# Nanobody design against a DUF1801 domain-containing protein

The target is a DUF1801 domain-containing protein from a Chloroflexota bacterium.

Target sequence: MSDPVGEAVGDLAVELAEAIEGVASSLDPRPSRGSSDGATVWSIGGSPIASLFAASASFRVGPEIGAAARNTPDAAASPLGRDWVAFSPPRLDGHALDRLVAWFGAAYRRAR

Starting nanobody, numbered sequentially rather than by an antibody scheme: EVQLVESGGGLVQAGGSLRLSCVASGITLGNNIMAWYRQPPGNERDWVATIYGKKPLYADSVKGRFTVSRDNAKNTLYLQMNSLEPEDTATYYCWDLLNRIWGQGTLVTVSS

In silico complex, binder last:
């Protein structure tokens, strides 16, 4: 049995995955979904634009948006590089979801 | 041209109910992530509710009283507001999270 902290992180990771896929399903062309090294990865034309590992989502928004976004609550430098922002909200409320959608949208527009 | 048009606002006594509508034109709502925000007089816009796919999220202040839903056949987002309180007085706006589009707003006034 996982401990309560592990279950809470697992639930949030599922919520984040559902939210990202929900956005992806509304886009044309739809980002493809895959897996890499324990992460779920969304891509356009083979180029990754979003990645989810546990309850930390990263969006490939470019270096300018990435630098500015790191000053946002729950945002940080991503292990994927300077053109990515990592986002790890403690819960997925409306403000967190709006940020997630805005950054996924920015990453999508950049990649097209 | 994409437009979101809210309606259903009005004057209602505390404890009453109202149903707000947000009709989209120029886009098909489909699975788009949609939200309701409200702006109380003299205050900033506050998040009220979000729906993505069929999954609703609510601000703590409206949980159990408000229900967000959509009718894709009518290309319409709804907000059912029950047990209204004077603190719910605000202009209510619908918001398309991905396309970053606001409606014009509909005023709800709750008298004590």
């Amino acid at each position: 049995m996982s401990d309560p902290v592990g279950e809470a992180v697992g639930d949030l990771a599922v919520e984040l995955a559902e939210a990202i896929e929900g956005v992806a399903s509304s886009l044309d062309p739809r980002p493809s979904r895959g897996s890499s090294d324990g992460a779920t990865v969304w891509s356009i034309g083979g180029s990754p634009i979003a990645s989810l590992f546990a309850a930390s989502a990263s969006f490939r928004v470019g270096p300018e948006i990435g630098a500015a976004a790191r000053n946002t609550p729950d945002a940080a430098a991503s292990p994927l590089g300077r053109d990515w922002v990592a986002f790890s909200p403690p819960r997925l409320d409306g403000h967190a979801l709006d940020r997630l959608v805005a950054w996924f949208g920015a990453a999508y527009r950049r990649a097209r | 041209e994409v437009q979101l048009v809210e309606s259903g606002g009005g004057l209602v006594q505390a404890g009453g109910s109202l149903r707000l509508s947000c009709v989209a034109s120029g886009i098909t709502l489909g699975n788009n992530i949609m939200a309701w925000y409200r702006q109380p007089p003299g205050n900033e816009r506050d998040w009220v509710a979000t729906i993505y796919g069929k999954k609703p999220l609510y601000a703590d202040s409206v949980k159990g009283r408000f229900t967000v839903s959509r009718d894709n056949a009518k290309n319409t987002l709804y907000l059912q507001m029950n047990s209204l309180e004077p603190e719910d007085t605000a202009t209510y706006y619908c918001w398309d999270l991905l396309n970053r589009i606001w409606g014009q707003g509909t005023l709800v006034t709750v008298s004590s």

Every structure and outcome here is a computed prediction, and none is a laboratory measurement.

## Mutant 1

In the binder's CDR2, Thr50 rests on target Leu97, and Tyr52 on target Ala19 and Leu97. What does Thr50Asn/Tyr52His do?

The modelled interface deteriorates. The pose shifts, with Asn50 hydrogen-bonding to the backbone of target Leu92, and His52 meeting target Glu15 and hydrogen-bonding to Glu18. Binder Trp95 loses its hydrogen bond to target Asp98, and binder Leu97 loses packing. The new polar contacts apparently fail to repay these losses, so the starting design remains the current lead.

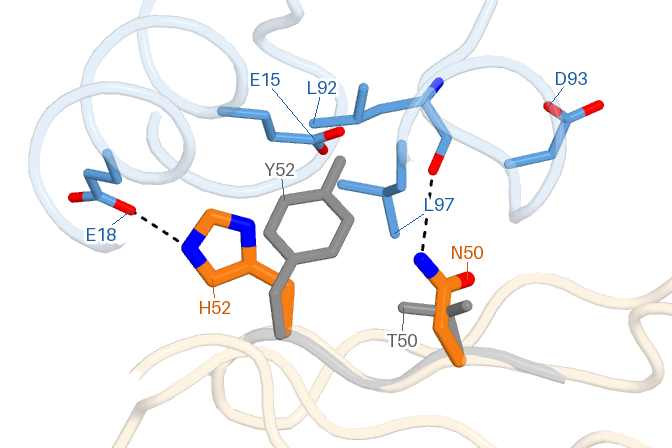
Thr50Asn/Tyr52His near target Glu15, Glu18 and Leu92, with the old binder laid onto the new pose; old side chains are gray, new ones orange and target residues blue. In every panel, a dashed line is a polar contact in that particular model; the discussion ignores those that don't recur across predictions.

## Mutant 2

Ile33 in CDR1 touches target Val23. In CDR3, Leu97 contacts target Leu97, Asp98 and Val101, while Leu98 contacts target Val23, Leu27 and Val101. How does Ile33Asp/Leu97Tyr/Leu98Trp fare?

The modelled interface deteriorates sharply, and no reliable pose emerges. A carboxylate beside a nonpolar patch could be costly, as could crowding by two large rings, but the swaps cannot be judged separately.

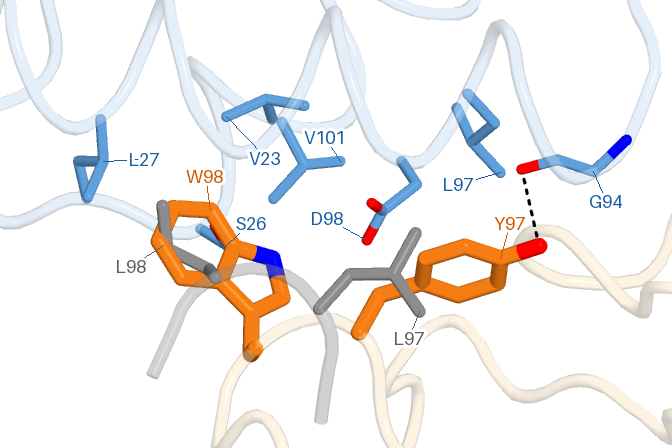
Leu97Tyr and Leu98Trp with target Val23, Leu27, Leu97 and Val101.

## Mutant 3

Asn31 in CDR1 only grazes target Ser25, while Arg100 in CDR3 forms a salt bridge with target Asp98 and lies against Ala102. What follows from Asn31Asp/Arg100Gly?

A large deterioration follows, leaving the binder's placement uncertain. Glycine cannot supply arginine's charge or packing, which is a plausible cause, although Asp31 may contribute.

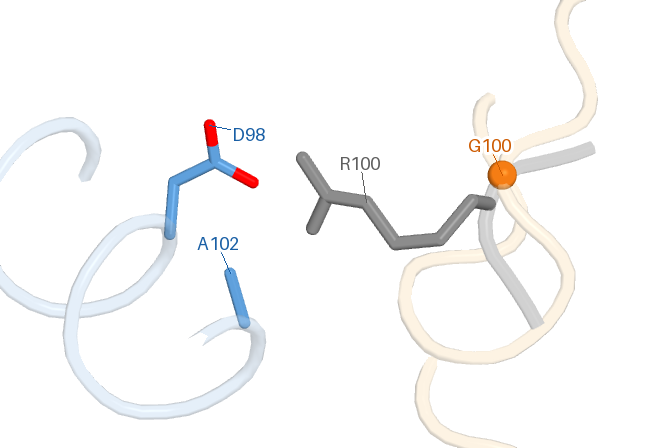
Arg100Gly with target Asp98 and Ala102.

## Mutant 4

Binder Tyr52 lies against target Ala19 and Leu97. What happens with Tyr52Lys alone?

This one swap makes the modelled interface deteriorate severely, with no dependable pose. Although target glutamates are nearby, a flexible, charged chain probably substitutes poorly for a broad ring on these nonpolar residues.

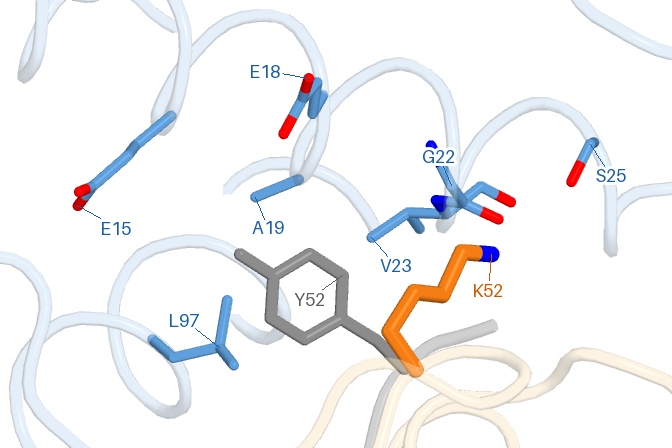
Tyr52Lys, laid onto the earlier pose, with target Glu18, Ala19 and Leu97.

## Mutant 5

Asn32 in CDR1 brushes target Ser26, and Pro56 in CDR2 has no consistent target contact. What is the effect of Asn32Arg/Pro56Thr?

The modelled interface improves, and this mutant becomes the current lead. Arg32 still only brushes target Ser26, and Thr56 makes no lasting contact. Elsewhere, binder Ile33 gains target Val101, while binder Leu97 loses target Leu97 and binder Leu98 loses target Leu27. These contacts do not explain the gain, which may come from altered loop shape.

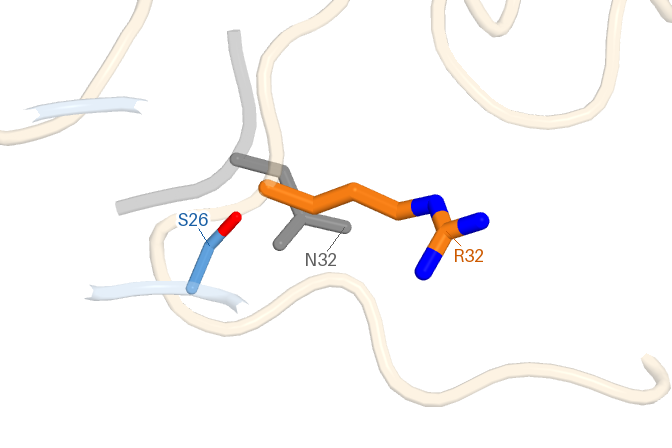
Asn32Arg beside target Ser26.

## Mutant 6

Lys55 in CDR2 packs against target Glu18 and forms a salt bridge with it. Where does Lys55Tyr take the design?

The modelled interface deteriorates, so the lysine stays. Tyr55 hardly reaches target Glu18, and binder Leu98 loses target Val23. The likely cost is the charge pair, which a neutral ring cannot replace.

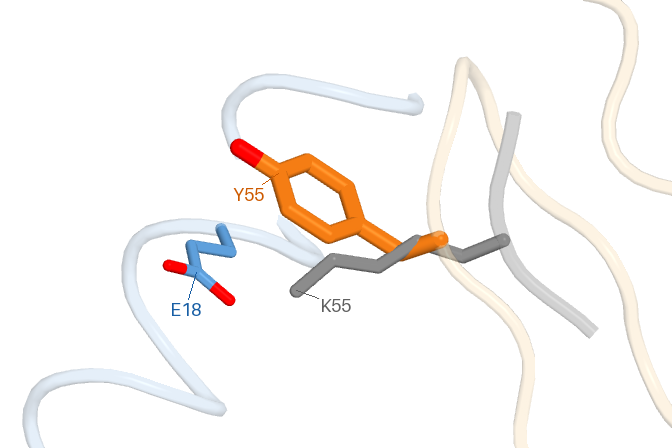
Lys55Tyr beside target Glu18.

## Mutant 7

Leu57 in CDR2 skims target Leu92 and Leu97. Binder Leu97 touches target Asp98 and Val101, while binder Leu98 touches target Val23 and Val101 and makes a backbone hydrogen bond to target Arg109. How does Leu57Ile/Leu97Ile/Leu98Phe compare?

The modelled interface deteriorates greatly. Ile57 packs against target Leu97, and Ile97 keeps its predecessor's partners. Phe98 moves to target Leu27 and Gly105, giving up the earlier contacts and hydrogen bond. All three swaps remain hydrophobic, so shape may be at fault, but the contacts single out no culprit.

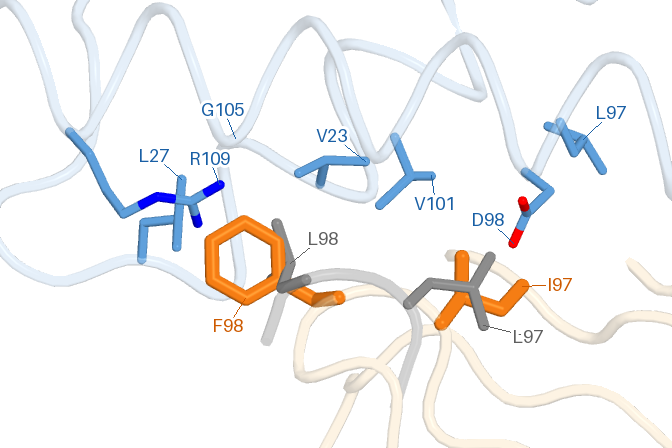
Leu97Ile and Leu98Phe with target Val23, Leu27, Val101, Gly105 and Arg109.

## Mutant 8

Binder Ile33 now contacts target Leu97 and Val101, Lys55 pairs with target Glu18, and Leu98 meets target Val23, Val101 and Arg109. What comes of Ile33Tyr/Lys55Arg/Leu98Arg?

The result is a steep deterioration, without a trustworthy pose. Arg55 preserves a positive charge, but Arg98 introduces one among nonpolar residues and near target Arg109. That makes it a reasonable suspect, though no swap is isolated.

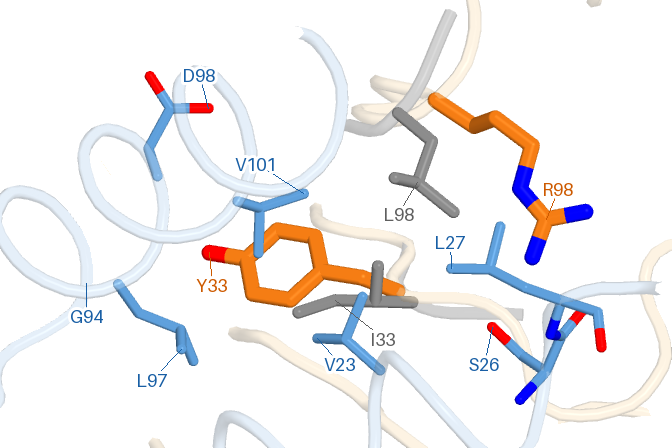
Ile33Tyr and Leu98Arg, laid onto the earlier pose, with target Val23, Leu27, Leu97 and Val101.

## Mutant 9

With binder Ile33 still resting on target Leu97 and Val101, what does Ile33Phe do by itself?

The modelled interface improves, making this the current lead. Phe33 keeps both contacts and adds target Ala19, Gly22 and Val23, while binder Leu98 trades target Val23 for Leu27. Alanine and glycine leave room on a helix surface, and the ring probably fills it while bridging to the helix that carries target Leu97 and Val101.

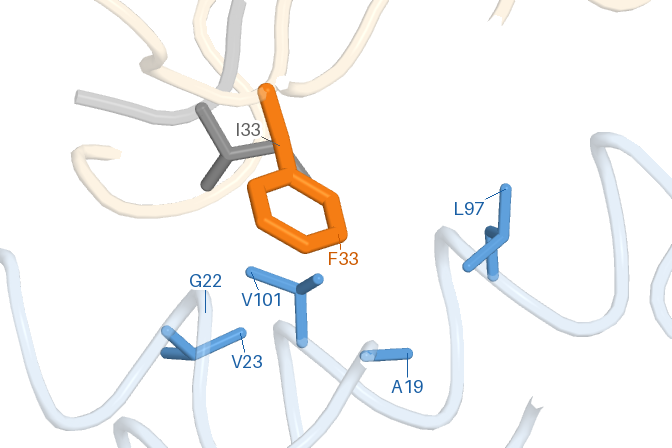
Ile33Phe with target Ala19, Gly22, Val23, Leu97 and Val101.

## Mutant 10

Binder Phe33 spans those two helices, Leu98 touches target Leu27 and Val101, and Asn99 in CDR3 has no regular partner. How does Phe33Tyr/Leu98Tyr/Asn99Leu turn out?

The modelled interface improves, and all three swaps join the current lead. Tyr33 retains the ring's packing and adds a hydrogen bond to the backbone of target Ala19. Tyr98 keeps leucine's partners and reaches target Gly105, while Leu99 finds no stable contact. The extra bond and wider coverage plausibly help, but the credit cannot be divided.

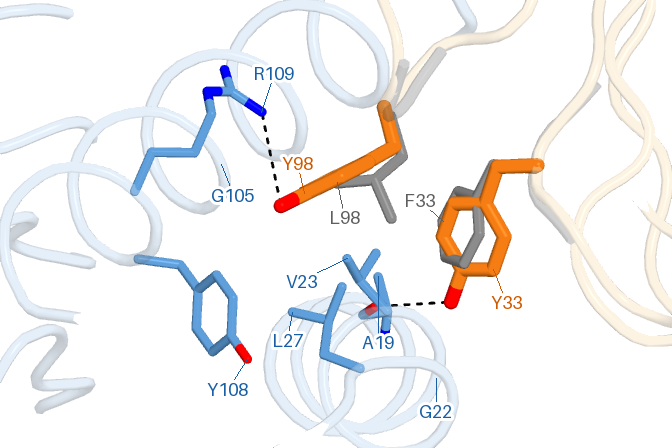
Phe33Tyr and Leu98Tyr with target Ala19, Gly22, Val23, Leu27 and Gly105.

## Mutant 11

Binder Thr50 lightly touches target Gly94 and Leu97. Binder Arg100 holds target Asp98 through a salt bridge and a hydrogen bond to its backbone, and also contacts target Ala102. What does Thr50Glu/Arg100Met bring?

The modelled interface deteriorates heavily, and the prediction settles on no convincing pose. Methionine offers length without arginine's charge or hydrogen-bond donors, while Glu50 puts a charge beside a nonpolar residue. Either could be responsible.

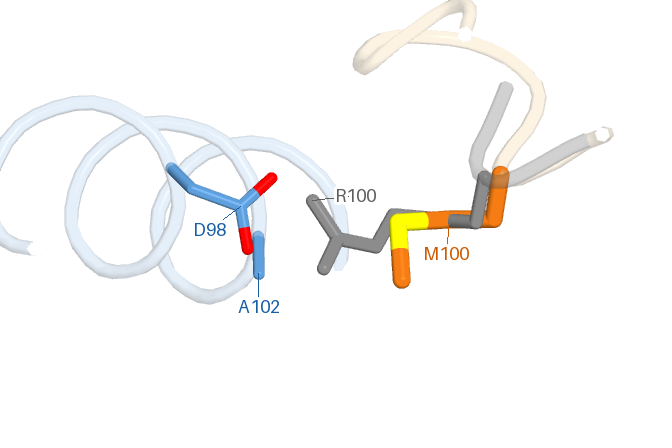
Arg100Met, laid onto the earlier pose, with target Asp98 and Ala102.

## Mutant 12

Binder Leu97 sits against target Leu97, Asp98 and Val101, and binder Tyr98 covers target Leu27, Val101 and Gly105. What is the outcome of Leu97Gln/Tyr98Arg?

Again the modelled interface deteriorates by a wide margin, with no credible placement. Both replacements carry strongly polar groups, which would probably shed water here without finding enough partners in return.

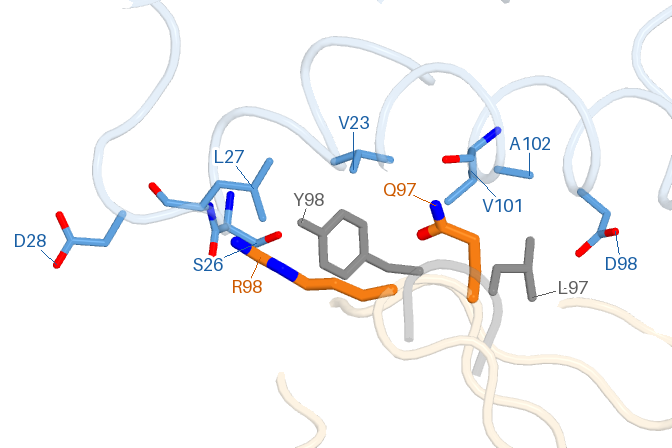
Leu97Gln/Tyr98Arg, laid onto the earlier pose, with target Val23, Leu27, Asp98 and Val101.

## Mutant 13

Binder Tyr33 bridges two target helices and bonds to the Ala19 backbone, while Tyr98 covers target Leu27, Val101 and Gly105. What happens when Tyr33Ile/Tyr98Leu restores the starting residues?

The modelled interface deteriorates markedly. Ile33 touches only target Val101, and Leu98 picks up target Val23 but loses Gly105. Binder Thr50 and Tyr52 gain some packing, while Trp47 and Leu57 lose some. Since Leu99 remains, it cannot sustain the current lead's advantage alone. The tyrosines matter as a pair, probably through their broader coverage and the hydrogen bond.

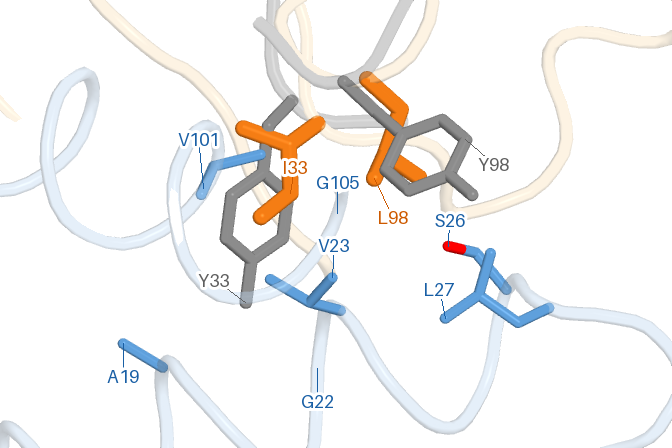
Tyr33Ile/Tyr98Leu with target Ala19, Gly22, Val23, Leu27, Val101 and Gly105.

## Mutant 14

Binder Tyr33 bonds to target Ala19, Tyr52 now packs only against target Leu97, and Tyr98 lies over target Leu27, Val101 and Gly105. How does Tyr33Phe/Tyr52Asn/Tyr98Lys perform?

A major deterioration leaves the modelled interface without a well-defined pose. Phe33 served in an earlier lead, so suspicion falls mainly on Asn52 and Lys98, which replace rings with polar or charged groups at nonpolar contacts.

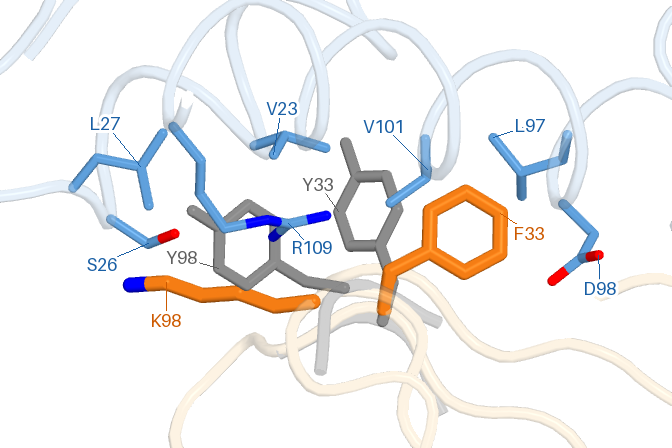
Tyr33Phe and Tyr98Lys, laid onto the earlier pose, with target Val23, Leu27, Leu97 and Val101.

## Mutant 15

Binder Leu57 rests against Asp93 in a target loop. What does Leu57His do?

The modelled interface deteriorates drastically, and the pose becomes unreliable. The single lost contact hardly explains so large an effect. Histidine's rigid, polar ring may fit poorly near target Leu92 and Leu97, or may disturb CDR2.

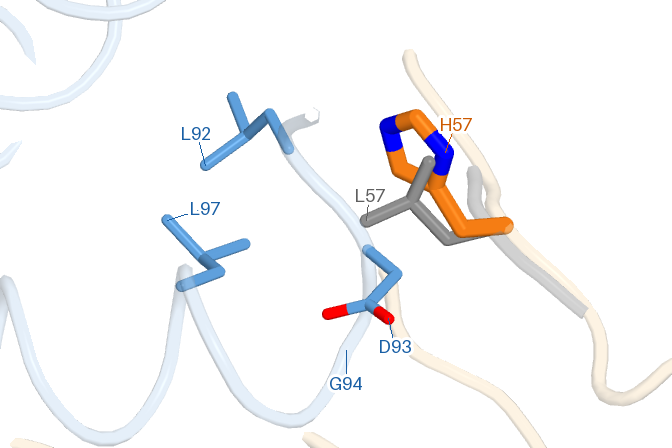
Leu57His, laid onto the earlier pose, with target Leu92, Asp93 and Leu97.

## Mutant 16

Binder Tyr52 touches target Leu97, Leu57 touches target Asp93, and binder Leu97 contacts target Leu97, Asp98 and Val101. What results from Tyr52Leu/Leu57Phe/Leu97Val?

The modelled interface deteriorates substantially. In a shifted pose, Leu52 meets target Ala19 and Gly22, Phe57 reaches target Glu18, Ala19, Leu92 and Leu97, and Val97 loses target Leu97. Binder Tyr33 gives up target Ala19 and Gly22, bonding instead to the Val23 backbone, and both it and binder Asn31 reach target Ser26. The new packing seems not to compensate for displacing Tyr33.

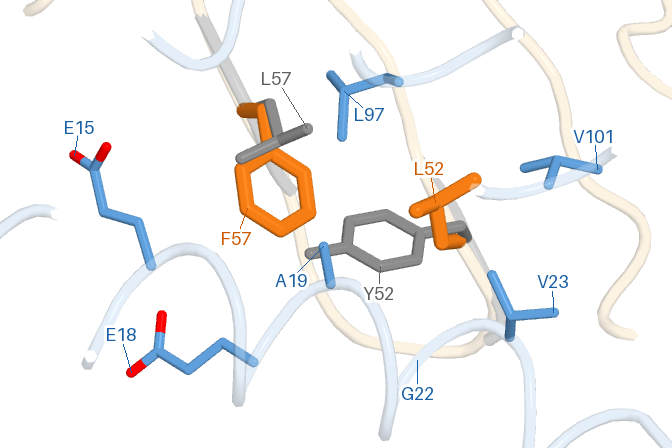
Tyr52Leu and Leu57Phe near target Glu18, Ala19, Gly22 and Leu97, with the old binder laid onto the new pose.

## The best design

Mutant 10 is the best overall, carrying Asn32Arg/Ile33Tyr/Pro56Thr/Leu98Tyr/Asn99Leu relative to the start. Its modelled interface is greatly improved and confidently predicted.

Final sequence: EVQLVESGGGLVQAGGSLRLSCVASGITLGNRYMAWYRQPPGNERDWVATIYGKKTLYADSVKGRFTVSRDNAKNTLYLQMNSLEPEDTATYYCWDLYLRIWGQGTLVTVSS

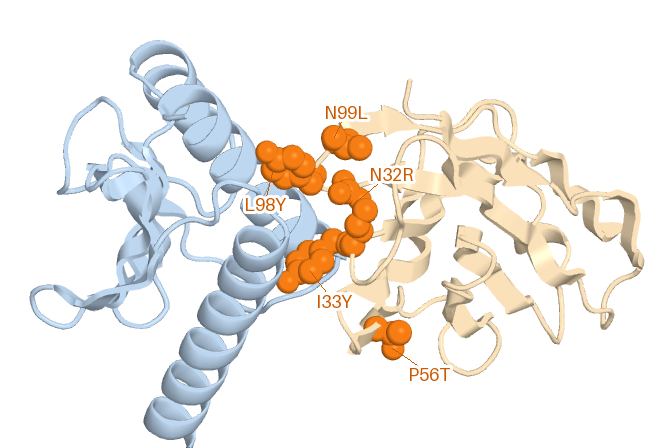
The final complex, with the target pale blue, the binder pale orange and side chains that differ from the start as orange spheres.

## What this target wants from a binder

The predictions favor broad coverage of the nonpolar surface around target Ala19, Val23, Leu27, Leu97 and Val101. Binder position 33 prefers an aromatic ring spanning the two helices, with tyrosine adding a hydrogen bond to the target backbone. Tyr98 extends the coverage to target Gly105, while binder Tyr52 and Leu97 close around target Leu97.

The favored polar anchors are binder Lys55 against target Glu18, and binder Arg100 and Trp95 against target Asp98. Binder Leu57 and framework Trp47 cover target Asp93 to His95. Trp47 and Trp95 were never swapped, so their importance rests on contacts alone.

The predictions argue against lysine at binder position 52, histidine at 57 and loss of the positive charge at 55. With less certainty, because the swaps came in groups, they also disfavor removing Arg100 or placing charged or strongly polar residues at 33, 97 or 98. Hydrophobic character alone is not enough, since reshaping several nonpolar side chains together can add contacts and still leave a much poorer modelled interface.